Researcher: The target is a bacterial DUF2384 domain-containing protein: MAPMSRIDLVKHGVPPEALGLLAADMGITREQLYVTLGVPRATMERKVRQHRRLNQDESERVVGVARLVGQVEQMVRDSGDPDGFDAARWTASWLQRSLPALGGARPGELMDTAEGREIVSGLVAQMQSGAYA

The starting nanobody, numbered sequentially, is: QVQLQESGGGLVQAGGSLRLSCAASGITLSDQVVAWYRQTPGKQRERIAIIQDGGYTDYVDSVKGRFTISRDDAKNTMYLQMNSLIPEDTAVYYCNLLGEYRGRFRTFWGRGTQVTVSS

A model of the two together, with the target as the first chain:
């Protein structure tokens, strides 16, 4: 998705159906996704029931997780084996992994802020640089 | 250093079964994506089965229902159970690891084991 298209999506609001689709792609429940996003379950479930678009902050969080999945997918594609590898499921599992680079914290704990998402994105970029070694 | 050692290949008659094993050393399997590939002469290597974190598995259509990928993290070993073998399954079979290793996204290959299915 082009950067300007992501900006437009965030400004107009992500449709609430995306919550279920992203969670299903990642092999997790919507509730588990809400923990990663740092958003209240009751608020999000109400928006799902009412077919109401997410606000800008909520939308940036969803788009941020989706971008991370896309970054992992590109890393795997650059390694020469995109078929059958499920980047979304791998990302969900990796987000729960305690990392020495984070002082033992899990990357998923950082996904609820823009700065945290940039840190996590940087970790994936570092892993990708090893694909050329 | 990382080493993958396949075993369990050989000659089997059509309709028979084999169980391939792949023992890993120098790397712990528990956080890795595990796959089996096969290659026939003159063709590109084909991934036929994959098992990911959380137990998610996927297979190419030609082996679905006949082959089962699994792993035993305590033994640091992965397996491919091959049932109802047909001559078209004749190939060199490779085990493969994919994932994060020492801060890098890496792939590792075994040396391969020959499976020959006679009609």
């Amino acid at each position: 998705m082009a950067p300007m298209s992501r900006i437009d999506l965030v400004k107009h609001g992500v449709p609430p159906e995306a919550l279920g689709l992203l969670a299903a792609d990642m092999g997790i429940t919507r509730e588990q996704l809400y923990v990663t996003l740092g958003v209240p379950r009751a608020t999000m479930e109400r928006k799902v029931r009412q077919h109401r678009r997410l606000n800008q902050d909520e939308s940036e969080r969803v788009v941020g997780v989706a971008r991370l999945v896309g970054q992992v997918e590109q890393m795997v594609r650059d390694s020469g084996d995109p078929d059958g590898f499920d980047a979304a499921r791998w990302t969900a599992s990796w987000l729960q992994r305690s990392l020495p680079a984070l002082g033992g914290a899990r990357p998923g704990e950082l996904m609820d802020t823009a700065e945290g998402r940039e840190i996590v994105s940087g970790l994936v970029a570092q892993m990708q640089s090893g694909a050329y070694a | 250093q990382v080493q993958l050692q396949e075993s369990g290949g050989g000659l089997v008659q059509a309709g028979g079964s084999l169980r391939l094993s792949c023992a890993a050393s120098g790397i712990t399997l528990s956080d890795q994506v595990v796959a089996w590939y096969r290659q026939t002469p003159g063709k590109q290597r084909e991934r036929i089965a994959i098992i990911q974190d959380g137990g998610y598995t996927d297979y190419v259509d030609s082996v679905k229902g006949r082959f089962t990928i699994s792993r035993d993290d305590a033994k640091n070993t992965m397996y491919l159970q091959m049932n109802s073998l047909i001559p078209e399954d004749t190939a060199v079979y490779y085990c493969n690891l994919l994932g994060e290793y020492r801060g890098r996204f890496r792939t590792f290959w075994g040396r391969g084991t020959q499976v020959t299915v006679s009609s």

Modeller: All structures and binding effects here are computed, not measured.

Researcher: Would E100→D in the binder's CDR3 be expected to raise or lower binding?

Modeller: Raise it, most likely. E100 forms a salt bridge with target R97 and touches M127. The shorter aspartate gives up the bridge but packs against target W90, W94 and M127 and hydrogen-bonds to W94, apparently a closer fit. This mutant becomes the template.

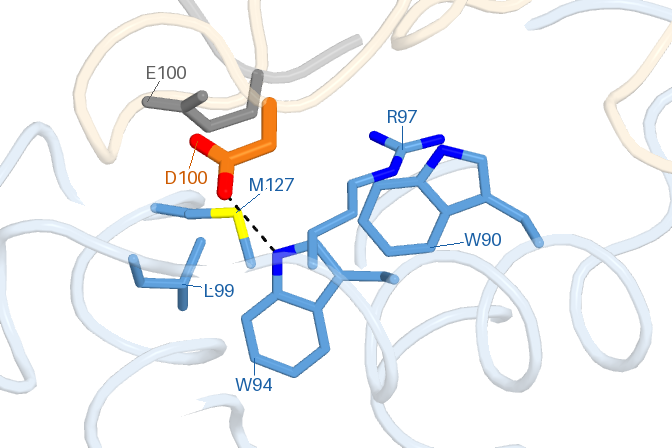
E100→D near target W90, W94, R97 and M127, with the old side chain gray, the new orange and target residues blue. Each close-up shows one of several predicted models, with close polar atoms joined by dashes; the text follows the consensus of the predictions, so the two can differ.

Researcher: What would you anticipate from T107→E in CDR3?

Modeller: A large predicted decline. Neither side chain holds a steady target contact, so the cause is unclear, although binder D100 loses its packing on target W90, and binder F105 on target F85.

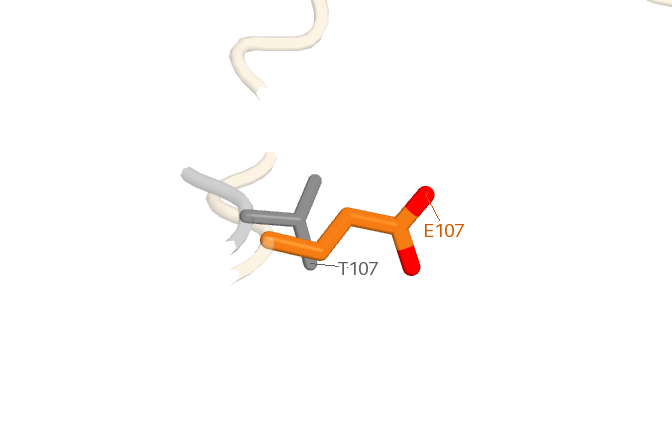
T107→E, with no target residue near enough to draw.

Researcher: Is F105→E, also in CDR3, expected to keep, gain or lose binding?

Modeller: Likely to lose it heavily, with no reliable docking. F105 rests against target M75, V76, S79, F85, W90 and M127, sharing a backbone hydrogen bond with M127. A charged carboxylate probably cannot replace a ring in that greasy patch.

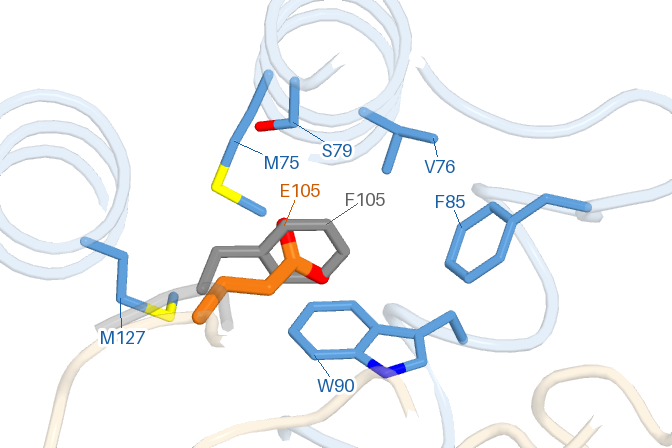
F105→E laid onto the template's pose, near target M75, V76, F85, W90 and M127.

Researcher: Would D53→Y in CDR2 raise or lower binding?

Modeller: Lower it sharply, most likely. D53 touches and hydrogen-bonds to target S93, whereas the mutant has no dependable placement. Tyrosine may be too bulky here.

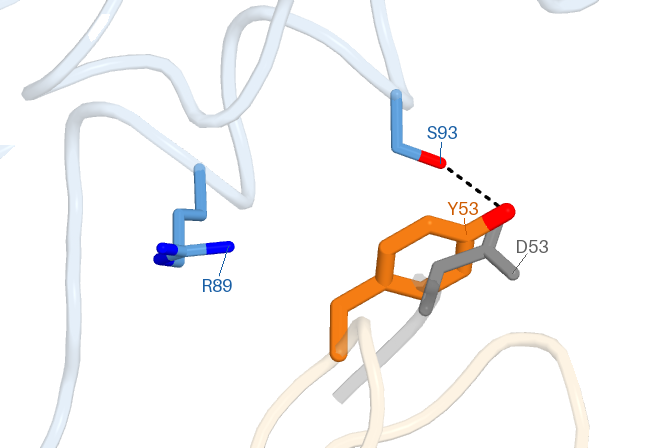
D53→Y near target R89 and S93.

Researcher: What do you anticipate for D31→L + D53→S, in CDR1 and CDR2?

Modeller: A steep predicted decline. Leucine keeps the backbone hydrogen bond to target R97 and adds packing there. Serine still hydrogen-bonds to target S93 but stops packing on it, and binder D100 loses target W90. Removing two acids near an arginine may hurt, but the mutations cannot be separated.

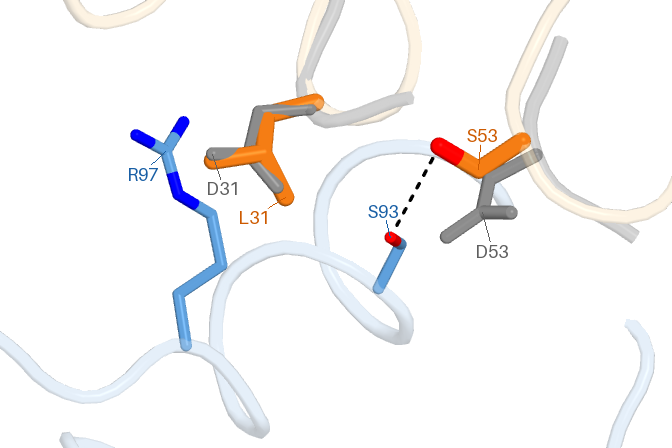
D31→L + D53→S near target S93 and R97.

Researcher: Should G54→D in CDR2 keep, gain or lose binding?

Modeller: It is likely to gain. Glycine has no steady contact, while aspartate lies against target R89 and forms a salt bridge. That charge pairing plausibly helps in this setting, although binder D53 stops packing on target S93. The template takes D54.

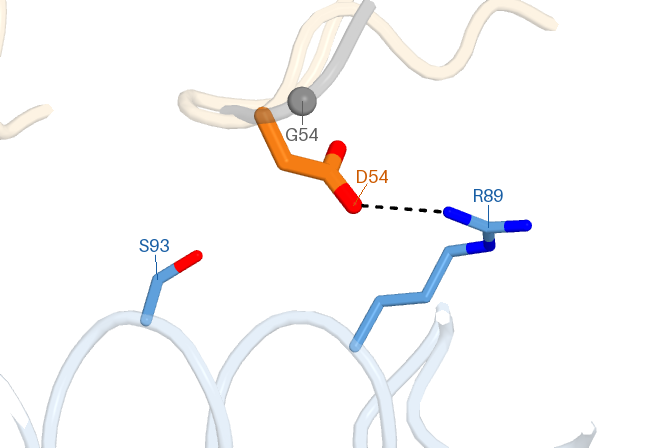
G54→D near target R89 and S93.

Researcher: Would L29→I + L98→K, in CDR1 and CDR3, raise or lower binding?

Modeller: Raise it, most likely. Position 29 has no steady contact either way. Lysine keeps leucine's packing on target F85 and adds packing and a salt bridge with D81. Binder R47 also bridges to target D83, though binder F105 loses target W90. Positive charge seems to suit this acidic loop, but neither mutation is tested alone. Both carry forward.

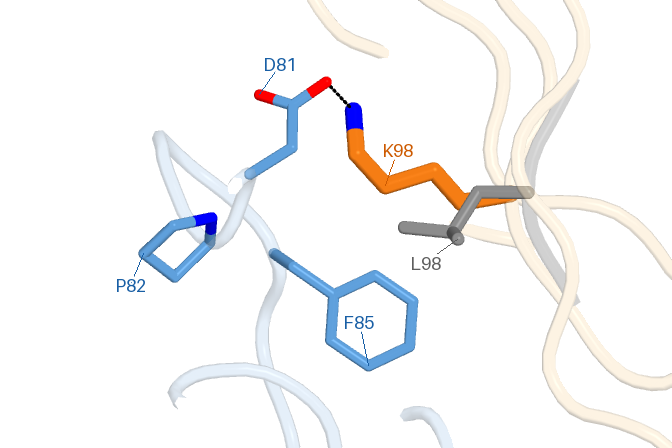
L98→K near target D81, P82 and F85.

Researcher: What would you anticipate from G99→S + F105→Q in CDR3?

Modeller: A large predicted decline, with no credible pose. G99 only grazes target W90, while F105 covers target M75, V76, S79 and F85. Losing the ring could suffice, as F105→E suggests, but serine may contribute.

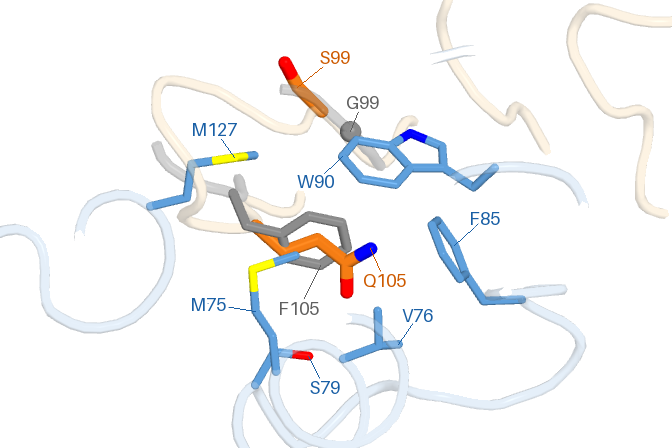
G99→S + F105→Q laid onto the template's pose, near target M75, V76, F85 and W90.

Researcher: Is I50→D + D53→N in CDR2 expected to keep, gain or lose binding?

Modeller: Likely to keep it. Position 50 touches target G84 either way. D53, which by now packs on target W90 and bridges to R97, gives way to an asparagine resting on S93. Binder K98 gains a hydrogen bond to the backbone of target D83, perhaps compensating. The template stays.

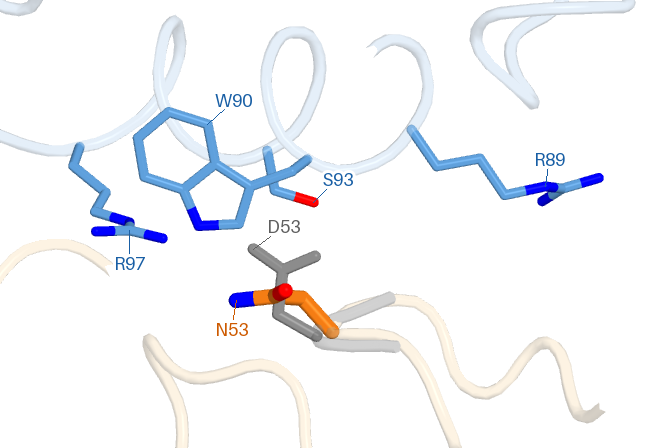
D53→N near target R89, W90, S93 and R97.

Researcher: Would G99→D in CDR3 raise or lower binding?

Modeller: Lower it greatly, most likely, with no trustworthy complex emerging. Glycine's faint contact with target W90 hardly explains this. There may be no room for a side chain, or the loop may need glycine's flexibility.

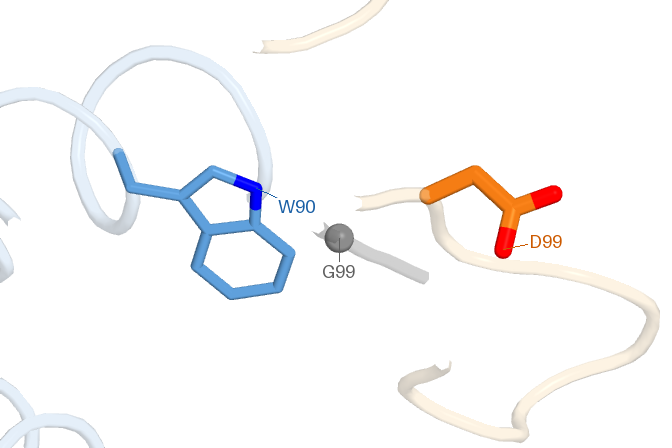
G99→D near target W90.

Researcher: What do you anticipate for D54→S + D58→N + T107→E, across CDR2 and CDR3?

Modeller: A predicted improvement. Serine gives up the salt bridge to target R89, and N58 newly brushes target G84. Where T107 grazes target D81, glutamate hydrogen-bonds to its backbone and packs on G80. Binder I50, Y56 and F105 pick up packing on target F85, D86 and W90 respectively, while some other contacts lapse. No single mutation can be credited, and T107→E alone did badly earlier, so context seems to matter. All three join the template.

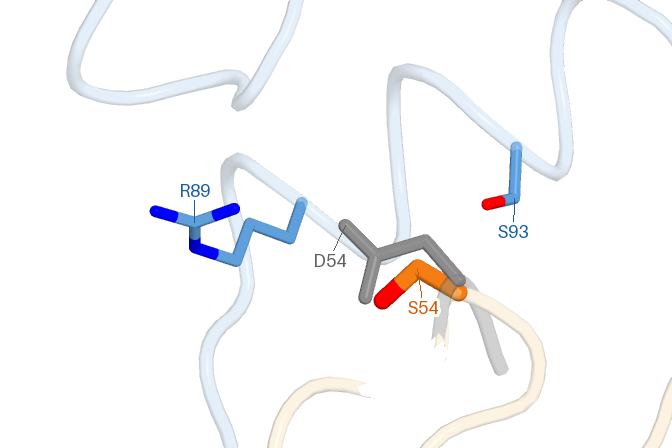
D54→S near target R89 and S93.

Researcher: Should D100→N + G103→F + R104→N in CDR3 keep, gain or lose binding?

Modeller: It is likely to lose a great deal, and no convincing pose remains. In the template, D100 sits against target W90, W94 and M127, G103 skims Q126 and M127, and R104 touches G130. Lost charges or the added ring could each disturb the loop.

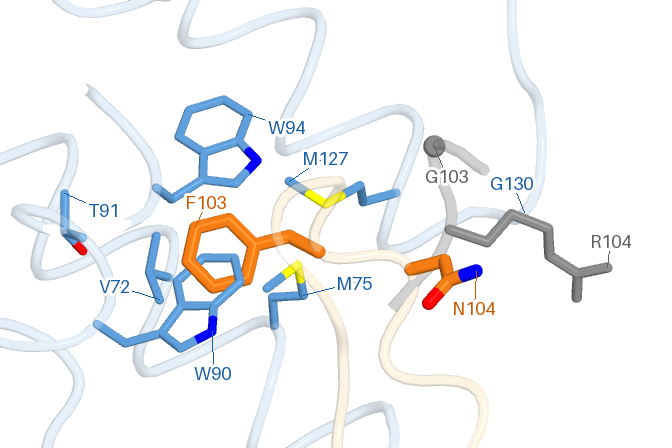
G103→F and R104→N laid onto the template's pose, near target M75, W90, W94, M127 and G130.

Researcher: Would I50→V + D53→A in CDR2 raise or lower binding?

Modeller: Lower it substantially, most likely. I50 packs on target G84 and F85, but valine scarcely reaches G84. Alanine forfeits the salt bridge to target R97 and only brushes S93. Binder Y37 also shifts its hydrogen bond from target D81 to D83. Shrinking both side chains may loosen the fit.

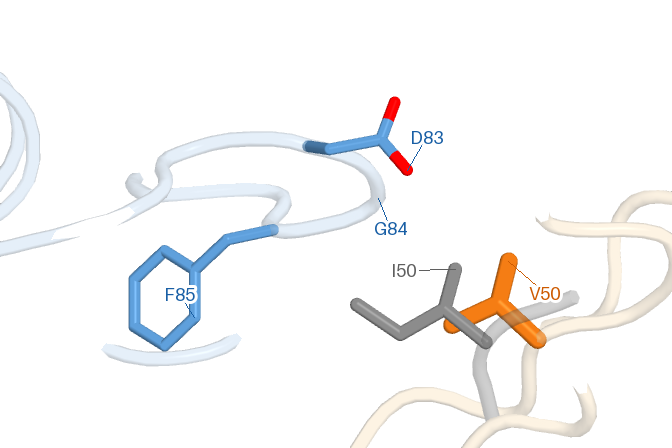
I50→V near target D83, G84 and F85.

Researcher: What would you anticipate from V33→W + D100→K, in CDR1 and CDR3?

Modeller: A severe predicted decline, without a reliable placement. Tryptophan may crowd target F85, where valine packs. Lysine replaces the acid that hydrogen-bonds to target W94 and brings positive charge near R97. Either could be responsible.

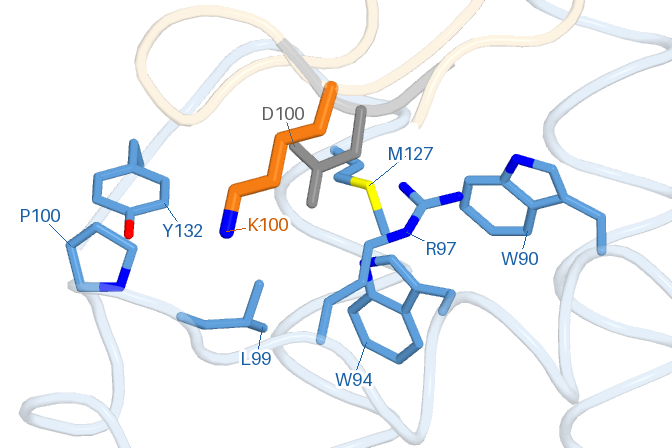
D100→K laid onto the template's pose, near target W90, W94, R97 and M127.

Researcher: Is S54→D in CDR2 expected to keep, gain or lose binding?

Modeller: Likely to keep it. Serine lightly touches target R89 and S93. Aspartate restores the packing and salt bridge with R89, and binder D31 gains a bridge to target R97. These apparently add little here, suggesting the triple mutant's gain came from N58, E107 or both. The template keeps S54.

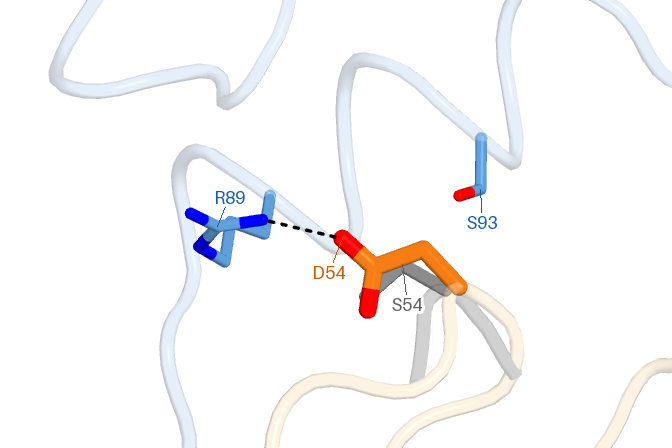
S54→D near target R89 and S93.

Researcher: Which design comes out best overall?

Modeller: It carries L29→I + G54→S + D58→N + L98→K + E100→D + T107→E, is predicted to bind far better than the start, and has a confidently modelled interface: QVQLQESGGGLVQAGGSLRLSCAASGITISDQVVAWYRQTPGKQRERIAIIQDSGYTNYVDSVKGRFTISRDDAKNTMYLQMNSLIPEDTAVYYCNLKGDYRGRFREFWGRGTQVTVSS

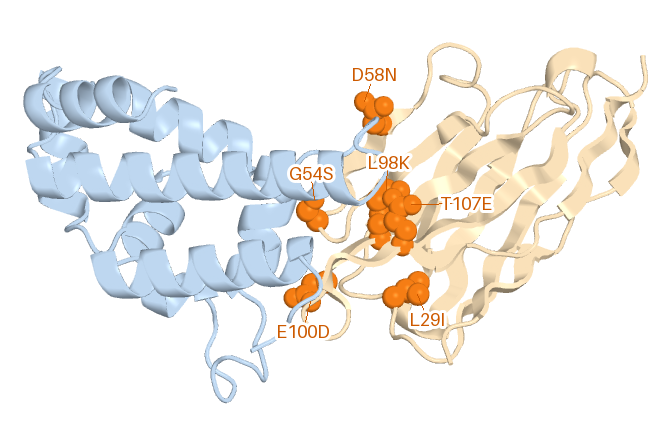
The final complex, with the target pale blue, the binder pale orange and side chains differing from the start as orange spheres.

Researcher: What does this target want from a binder?

Modeller: The predictions favor an aromatic ring at binder 105, covering target M75, V76, F85 and W90, a short acid at 100 against target W90 and W94, and glycine at 99. Binder V33, I50 and K98 pack around target F85, while Y37, R47 and E107 hydrogen-bond to the target's D81–D83 loop. Binder 53 favors aspartate facing target R97, with asparagine tolerated alongside I50→D.

They disfavor polar replacements at 105, aspartate at 99 and tyrosine at 53. Less certainly, since these come in combinations, avoid serine or alanine at 53, bulk at 33 or 103, and losing the acid at 100. Acids at 54 and 107 depend on their surroundings, so an extra salt bridge need not improve predicted binding.